The target, a HicA-like toxin from Actinomycetes: MNSDIADIVKWARSQEWTVVDDSKGYTRFYNPQGEYITNYPATPSRPNRRMADLKTALKKAGLPWPAPSRKEQRAQRKKGDAK

The starting binder, a nanobody (VHH) of 126 residues: EVQLVESGGGVVQPGGSLRLSCAASGFTFSLPVMYWYRQAAGIERELIASILSPDDTDYVDSVKGRFTISRDNSENTMYLQMNSLRAEDTGLYYCARVKRGAIVTNPRSLNDPAYWGQGTLVTVSS

Structure prediction before any mutation:
């Protein structure tokens, strides 16, 4: 997994997204319904463009990034994996 | 609550074919990421094939070109088509699935799947 996406992966997991590193050098993102949404390469040739594309695809699929403020998260629903 | 059940194993001659099925029931979510593992006597269980999306499959070198993983979401069933079988393919075959919200960093690890079937036996002998 590329370290540049570590914060996004943490946020995605907290929102019940599944994240899978494959053996071909891609990190795959699945939404909470199990639908495959997008990927990110371990060694992107154009990191800035690829990062922007990743953020756009995740946002379109219902994963807000940057993450909502702590206040917004508490006001709408509890954030976290606690149970 | 959730179950994976493998079927389709049996005895076959070298060069023969078998089609394994993995039926999933009791799951409240659909996640296309599923795996096949096998275990020969006296050997650690090993990952042999994975399906990461409807068009995205991966195989270990020892089965590449001979085995094909596929999935039918309408029937919640995964398949492993095994062609050109060899004596070294003999073993117990398991399907496996991760849980929702998993981070899977090493699909060869036996610790990443959360759900396992009981296995179906494949014997390749002359």
């Amino acid at each position: 997994m590329n370290s540049d996406i570590a914060d996004i992966v943490k946020w995605a997991r907290s929102q019940e997204w599944t994240v899978v590193d494959d053996s071909k050098g891609y990190t795959r993102f699945y939404n909470p319904q199990g639908e495959y949404i997008t990927n990110y390469p371990a060694t992107p040739s154009r990191p800035n463009r690829r990062m922007a594309d990743l953020k756009t695809a995740l946002k379109k699929a219902g994963l807000p990034w940057p993450a909502p403020s702590r206040k917004e998260q508490r006001a709408q629903r509890k954030k976290g994996d606690a149970k | 609550e959730v179950q994976l059940v493998e079927s389709g194993g049996g005895v076959v001659q070298p060069g023969g074919s078998l089609r394994l099925s993995c039926a999933a029931s009791g799951f409240t979510f659909s996640l296309p990421v599923m795996y096949w593992y096998r275990q020969a006597a006296g050997i650690e269980r090993e990952l042999i094939a994975s399906i990461l999306s409807p068009d995205d499959t991966d195989y270990v070198d020892s089965v590449k070109g001979r085995f094909t993983i596929s999935r039918d979401n309408s029937e919640n069933t995964m398949y492993l088509q095994m062609n050109s079988l060899r004596a070294e393919d003999t073993g117990l075959y398991y399907c496996a699935r991760v849980k929702r919200g998993a981070i899977v960093t090493n699909p060869r690890s036996l610790n990443d799947p959360a759900y396992w079937g009981q296995g179906t036996l494949v014997t390749v002998s002359s």

The site centred on the target's strand from T18 to D22 and another strand carrying R28 and Y30. Around these lay the target's helix residues V9 and R13 and loop residues including S23, K24 and P32 to G34. The nanobody reached this surface with all three of its binding loops, CDR1, CDR2 and CDR3.

All structures and binding outcomes here were predicted by computation, and none came from an assay. Residues are numbered sequentially along each chain, not by an antibody scheme. Each trial made a swap in the nanobody and was compared with the parent sequence, meaning the best design up to that point.

Trial 1 made the swap L31T in CDR1 and ranked about the same as the parent sequence, which stayed in place. The leucine had rested against the target's T18, Y30 and G34, whereas the smaller, more polar threonine held no steady contact. The binder's D56 also stopped packing against target R28, and its G101 lost a backbone hydrogen bond to target R13. These contacts apparently counted for little.

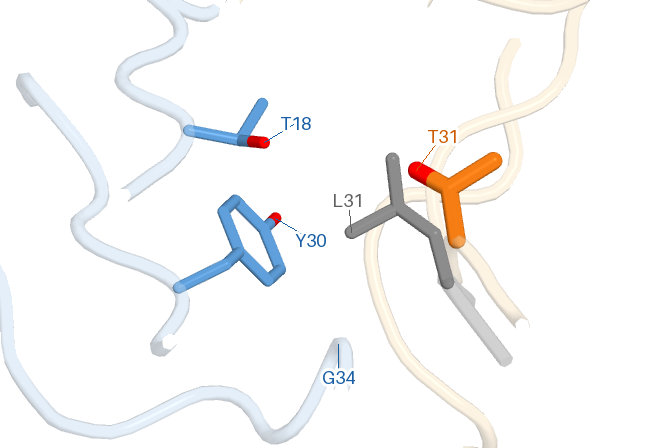
L31T beside target T18, Y30 and G34, with the old side chain in gray, the new one in orange and target residues in blue. Here and below, any dashes link polar atoms that lie close in one sampled model; the text follows the consensus of the predictions, so the two can differ.

In trial 2, S30I had a neutral predicted effect and was not kept. This CDR1 serine had only grazed the target's Q33 and G34, and isoleucine found no lasting contact, while the binder's D56 again lost its packing against target R28. A hydrophobic side chain seemed to have nothing to bury itself against at this edge.

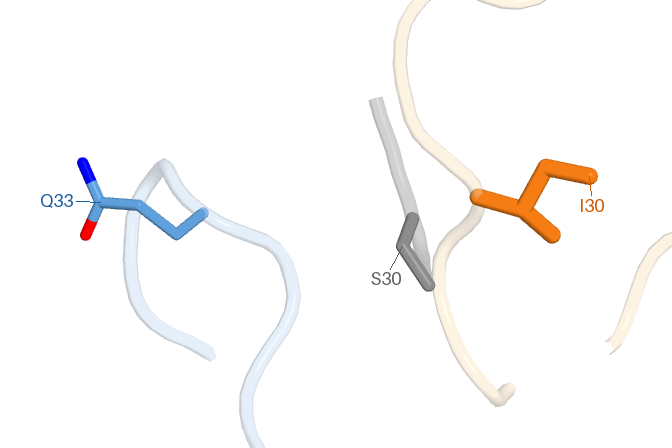
S30I shown with target Q33.

Trial 3, G101Q, ranked worse. The glycine in CDR3 had used its backbone to hydrogen bond with the target's R13 and T18, and with glutamine there the nanobody could not be placed with confidence. Glycine fits tight spaces and allows backbone angles that other residues resist, and either property could have mattered so close to the target.

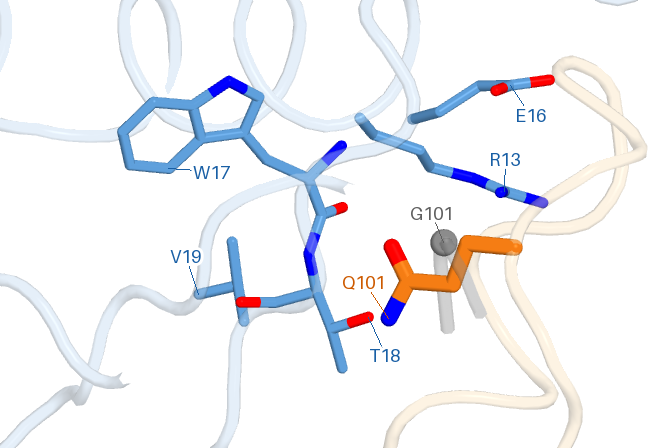
G101Q laid onto the parent's pose, with target R13, E16, W17, T18 and V19.

The predicted effect of A102S, in trial 4, was positive, and the variant became the parent sequence. Alanine and serine both made the same backbone-to-backbone hydrogen bond from CDR3 to the target's V19, so the contacts did not explain the gain. A small hydroxyl group may simply have suited the polar surroundings near target T18.

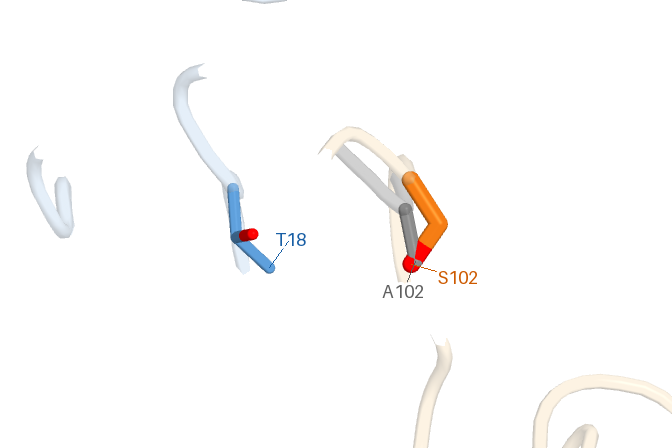
A102S next to target T18.

Trial 5 tried P32T, which ranked far worse. The CDR1 proline had lain against the target's Y30, and the threonine variant had no reliable pose. Proline both restrains a loop and offers a ring that sits well on aromatic side chains, so the swap may have cost shape and packing together.

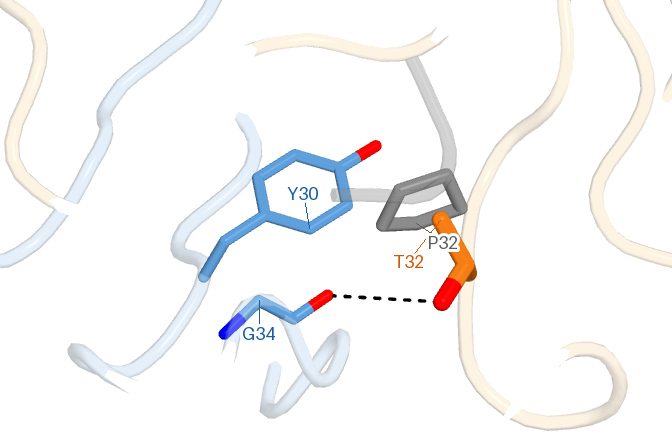
P32T with target Y30 and G34.

With L31I in trial 6, the ranking was essentially unchanged, and the parent sequence stood. Isoleucine only brushed the target's T18 and G34, where leucine had pressed against both and against Y30. Taken with L31T, this suggested that a residue can look well packed and still contribute little to predicted binding.

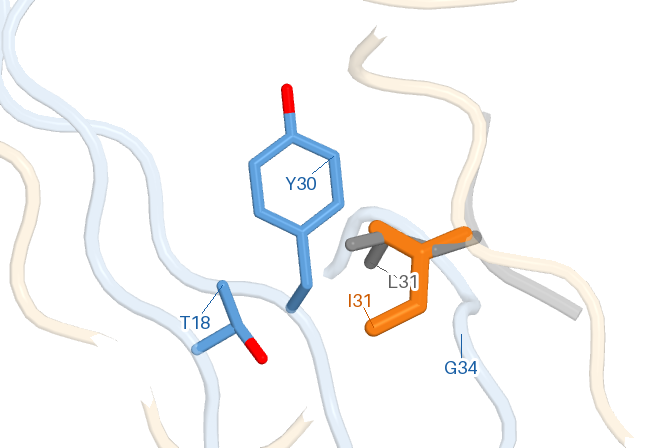
L31I alongside target T18, Y30 and G34.

Trial 7 introduced V104M, and its predicted effect was negative. This CDR3 valine had paired its backbone with the target's V19 and D21 while its side chain met V20, much as one strand joins another in a sheet. The methionine variant gave no dependable placement. Valine's short, branched side chain favors an extended backbone, which the longer, more flexible methionine probably supported less well.

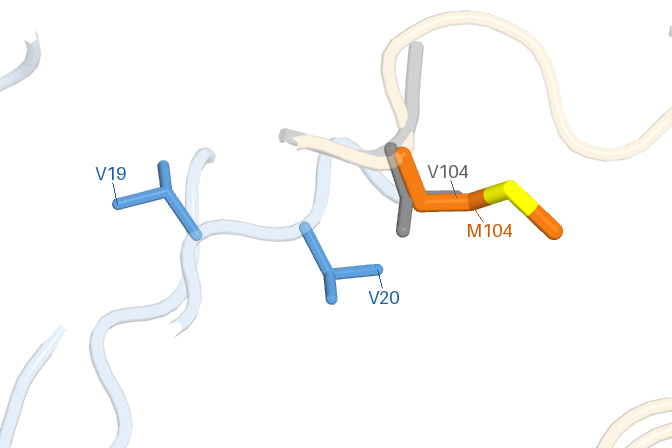
V104M with target V19 and V20.

S30R, the swap in trial 8, ranked level with the parent sequence and was left behind. In place of serine's light contact with target Q33 and G34, arginine formed a backbone-to-backbone hydrogen bond with G34. That bond made no use of the charged side chain, and as with S30I, the identity of this residue seemed to matter little.

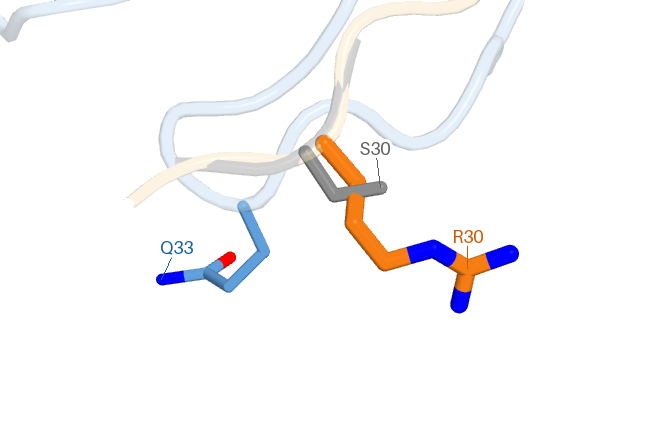
S30R near target Q33.

Trial 9 made the swap Y35D, which ranked better and was carried forward with A102S. The CDR1 tyrosine had only just reached the target's V20, and aspartate made no steady target contact. Elsewhere, the binder's N106 gained packing against target D22. The benefit may therefore have been indirect, perhaps because removing a bulky ring let CDR3 settle differently.

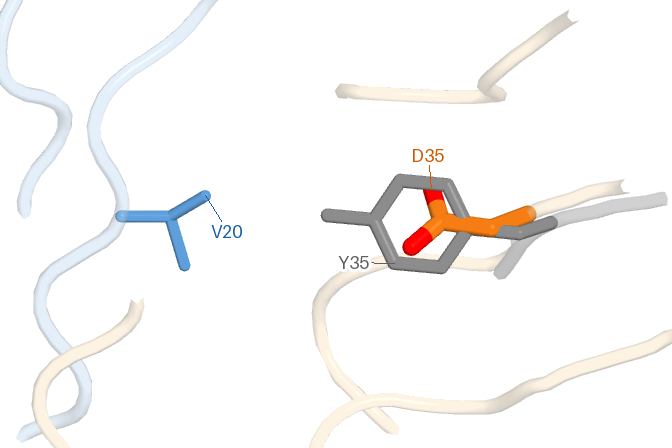
Y35D shown with target V20.

In trial 10, R100Q had a strongly negative predicted effect. The CDR3 arginine had leaned on the target's P32 and hydrogen bonded to its backbone, and with glutamine no trustworthy pose emerged. Glutamine can also donate hydrogen bonds, but it is shorter and uncharged. Reach may have mattered, as may a positive charge near the target's acidic E16.

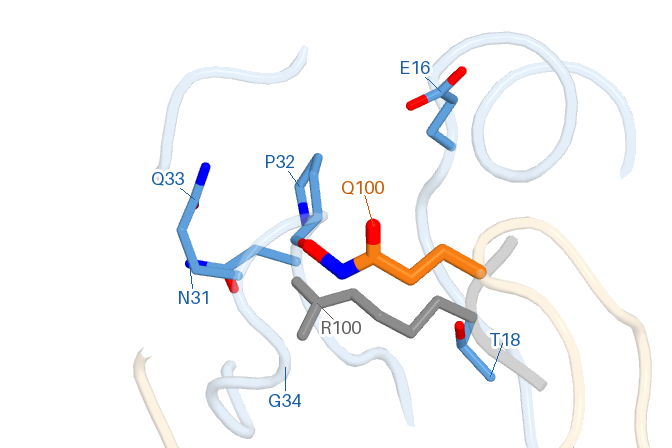
R100Q among target E16, T18, N31, P32, Q33 and G34.

Trial 11, K99L, ranked far worse than the parent sequence. Lysine and leucine alike made only glancing contact with the target's T18, but the pose shifted and the binder's neighbouring R100 lost its hydrogen bond to the backbone of target P32. The lysine plausibly helped to position CDR3, a role that its own slight contact would not reveal.

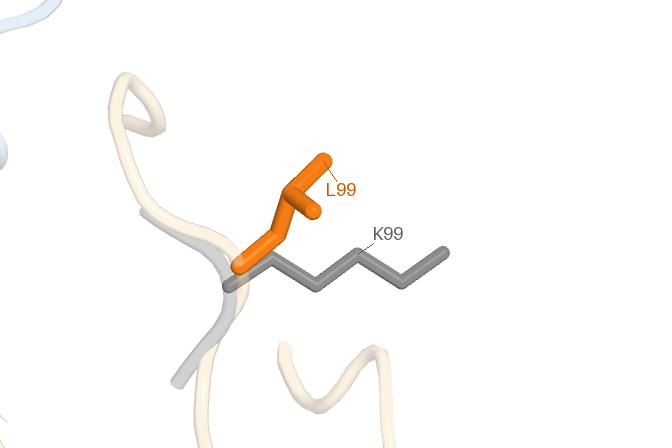
K99L, with no target residue close enough to be drawn.

For G101E in trial 12, the predicted effect was large and negative. In the parent sequence, the glycine's backbone hydrogen bonded to the target's T18, whereas the glutamate variant could not be confidently positioned. Since neutral glutamine had also ranked worse, charge alone was an unlikely cause. The simpler reading was that this position lacked the room or the backbone geometry for a long side chain.

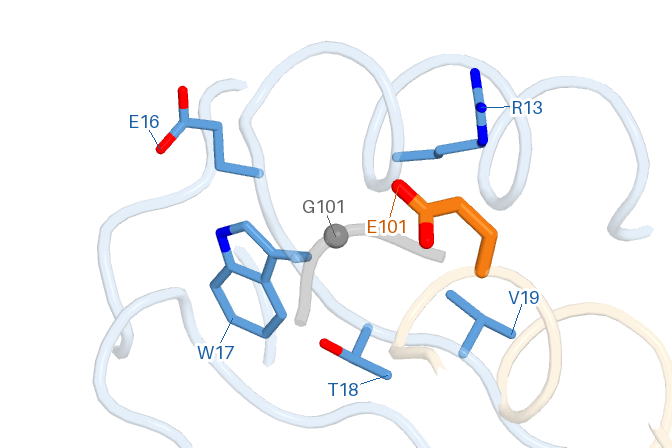
G101E laid onto the parent's pose, with target R13, E16, W17, T18 and V19.

Trial 13 moved to CDR2 with L52I and ranked far worse. Leucine had nestled against the target's D22 and R28, with a backbone hydrogen bond to target Y30, and isoleucine left the pose uncertain. The two have the same size and similar hydrophobicity, but isoleucine branches closer to the backbone. Shape therefore seemed decisive here, although the same exchange had been harmless at binder position 31.

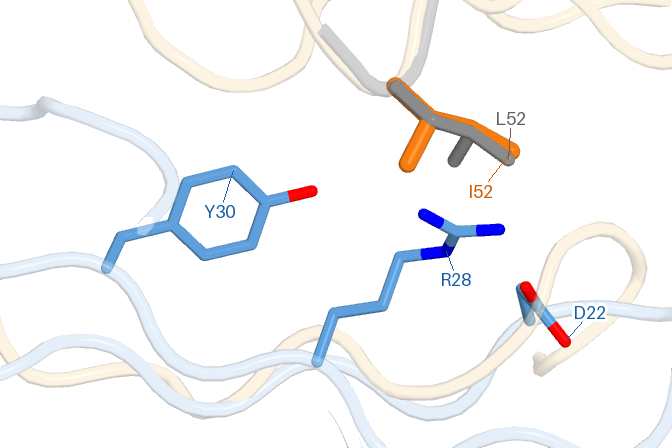
L52I laid onto the parent's pose, with target D22, R28 and Y30.

R100E followed in trial 14, with a strongly negative predicted effect. Where arginine had packed against target P32 and bonded to its backbone, glutamate yielded no reliable complex. Its side chain cannot donate that hydrogen bond, and it would bring a negative charge near target E16. Together with R100Q, this pointed to a need for arginine's length, charge or both.

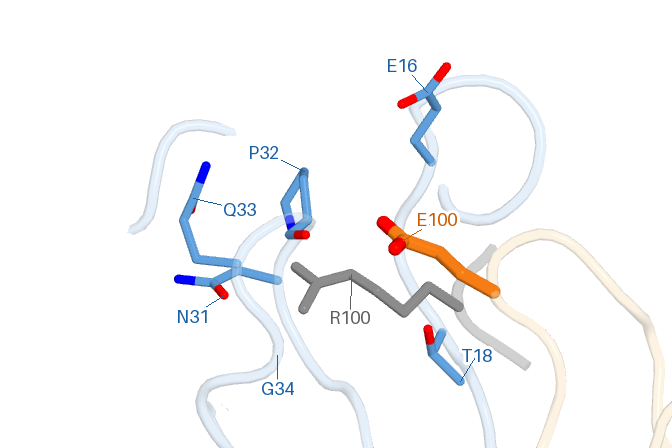
R100E laid onto the parent's pose, with target E16, T18, N31, P32, Q33 and G34.

Trial 15 tried I103V, which ranked better and joined A102S+Y35D in the parent sequence. Isoleucine in CDR3 had sat against V9 and R13 on the target's helix. Valine kept those contacts and added the target's V19. Being one carbon smaller, it may have seated more closely between helix and strand while retaining the branching that suits an extended backbone.

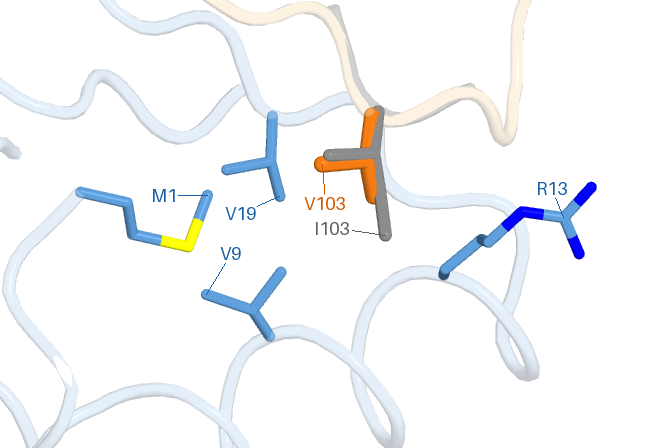
I103V with target M1, V9, R13 and V19.

In trial 16, N106V ranked far worse. This CDR3 asparagine had lain along the target's D21, D22 and S23, and the valine variant had no convincing pose. That patch is polar and acidic, so a short hydrophobic side chain probably made a poor partner, covering groups that prefer water or hydrogen bonds.

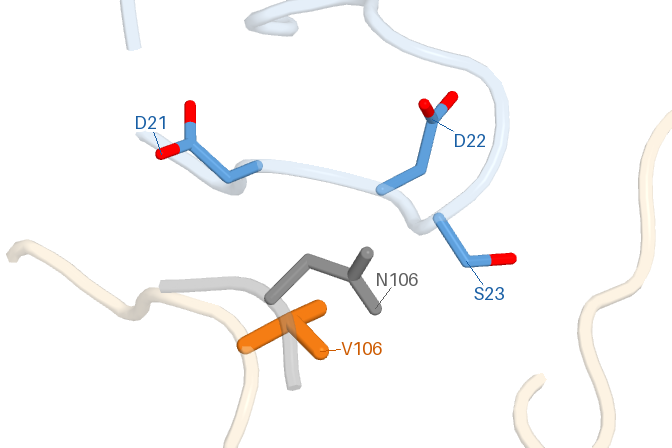
N106V beside target D21, D22 and S23.

Trial 17 put N106D at the same position, and the predicted effect was strongly negative. Asparagine's contacts with target D21, D22 and S23 gave way to a complex that could not be modelled with confidence. Aspartate has nearly the same shape as asparagine, which made repulsion from the target's aspartates the likeliest explanation.

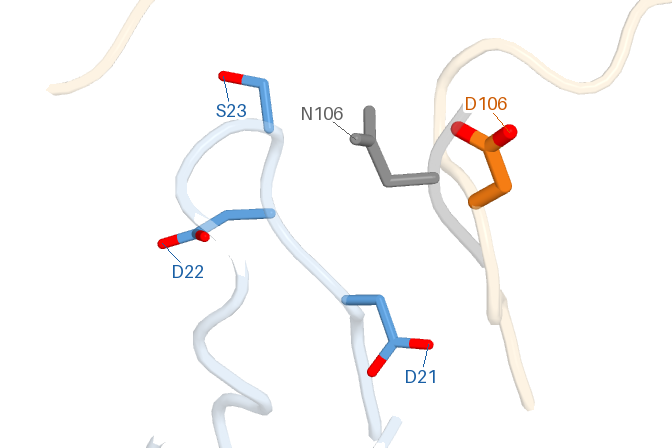
N106D beside target D21, D22 and S23.

N106R, in trial 18, ranked better and was kept. Arginine preserved the packing against target D21, D22 and S23 and added a hydrogen bond to the backbone of D22. A positive hydrogen bond donor plausibly suited this acidic patch, consistent with the results for valine and aspartate.

Other contacts moved as well, so the gain may not have been purely local. The binder's L52 traded packing against target R28 for V20, and its D56 gained hydrogen bonds to target S23, including to the backbone. Meanwhile, binder V33 lost its packing against target Y30, as did binder S53 against target Y36.

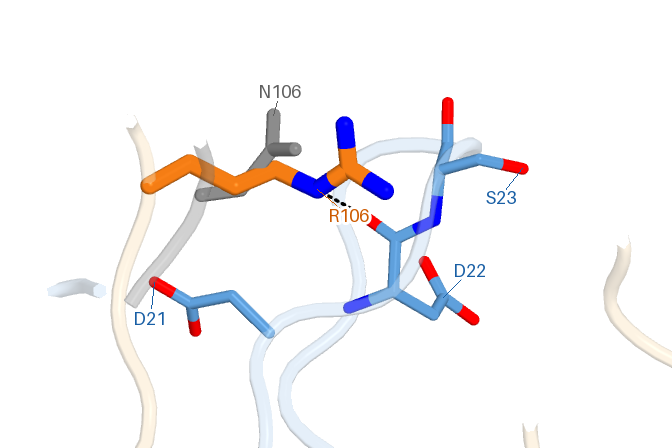
N106R beside target D21, D22 and S23.

The best design overall was Y35D+A102S+I103V+N106R. It ranked far better than the start, and its interface was predicted with confidence.

Its sequence: EVQLVESGGGVVQPGGSLRLSCAASGFTFSLPVMDWYRQAAGIERELIASILSPDDTDYVDSVKGRFTISRDNSENTMYLQMNSLRAEDTGLYYCARVKRGSVVTRPRSLNDPAYWGQGTLVTVSS

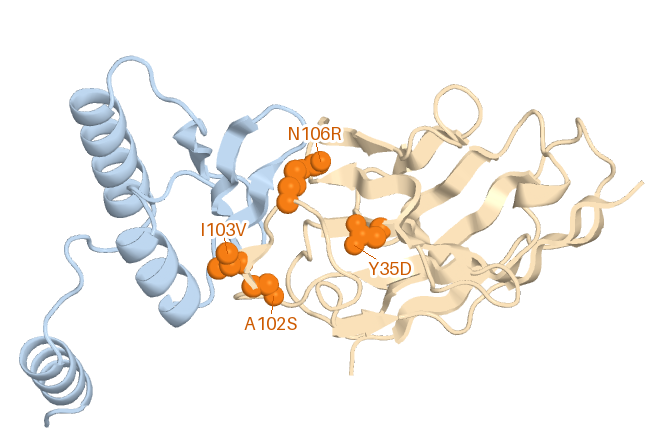
The whole final complex, with the target in pale blue, the binder in pale orange and the side chains that differ from the start as orange spheres.

Against this target, the predictions favored a CDR3 that ran along the strand from T18 to D21 and held it through backbone hydrogen bonds. On the binder, that meant glycine at 101, serine at 102 and compact valines at 103 and 104, the first facing the target's helix and the second its V20. Arginine was favored at each end of this stretch. In the final model, binder R100 formed a salt bridge with target E16 and bonded to the backbone of target P32, while binder R106 met the acidic patch around target D21 and D22.

Around that core, the predictions favored keeping the binder's P32 against target Y30, its L52 against target V20 and D22, and its K99 as a likely support for CDR3. Aspartate was preferred to tyrosine at binder position 35, whereas positions 30 and 31 were indifferent to the swaps tried. The changes they disfavored were long side chains at 101 or 104, loss of the basic residues at 99 or 100, valine or aspartate at 106, and even modest-looking changes of shape at 32 and 52.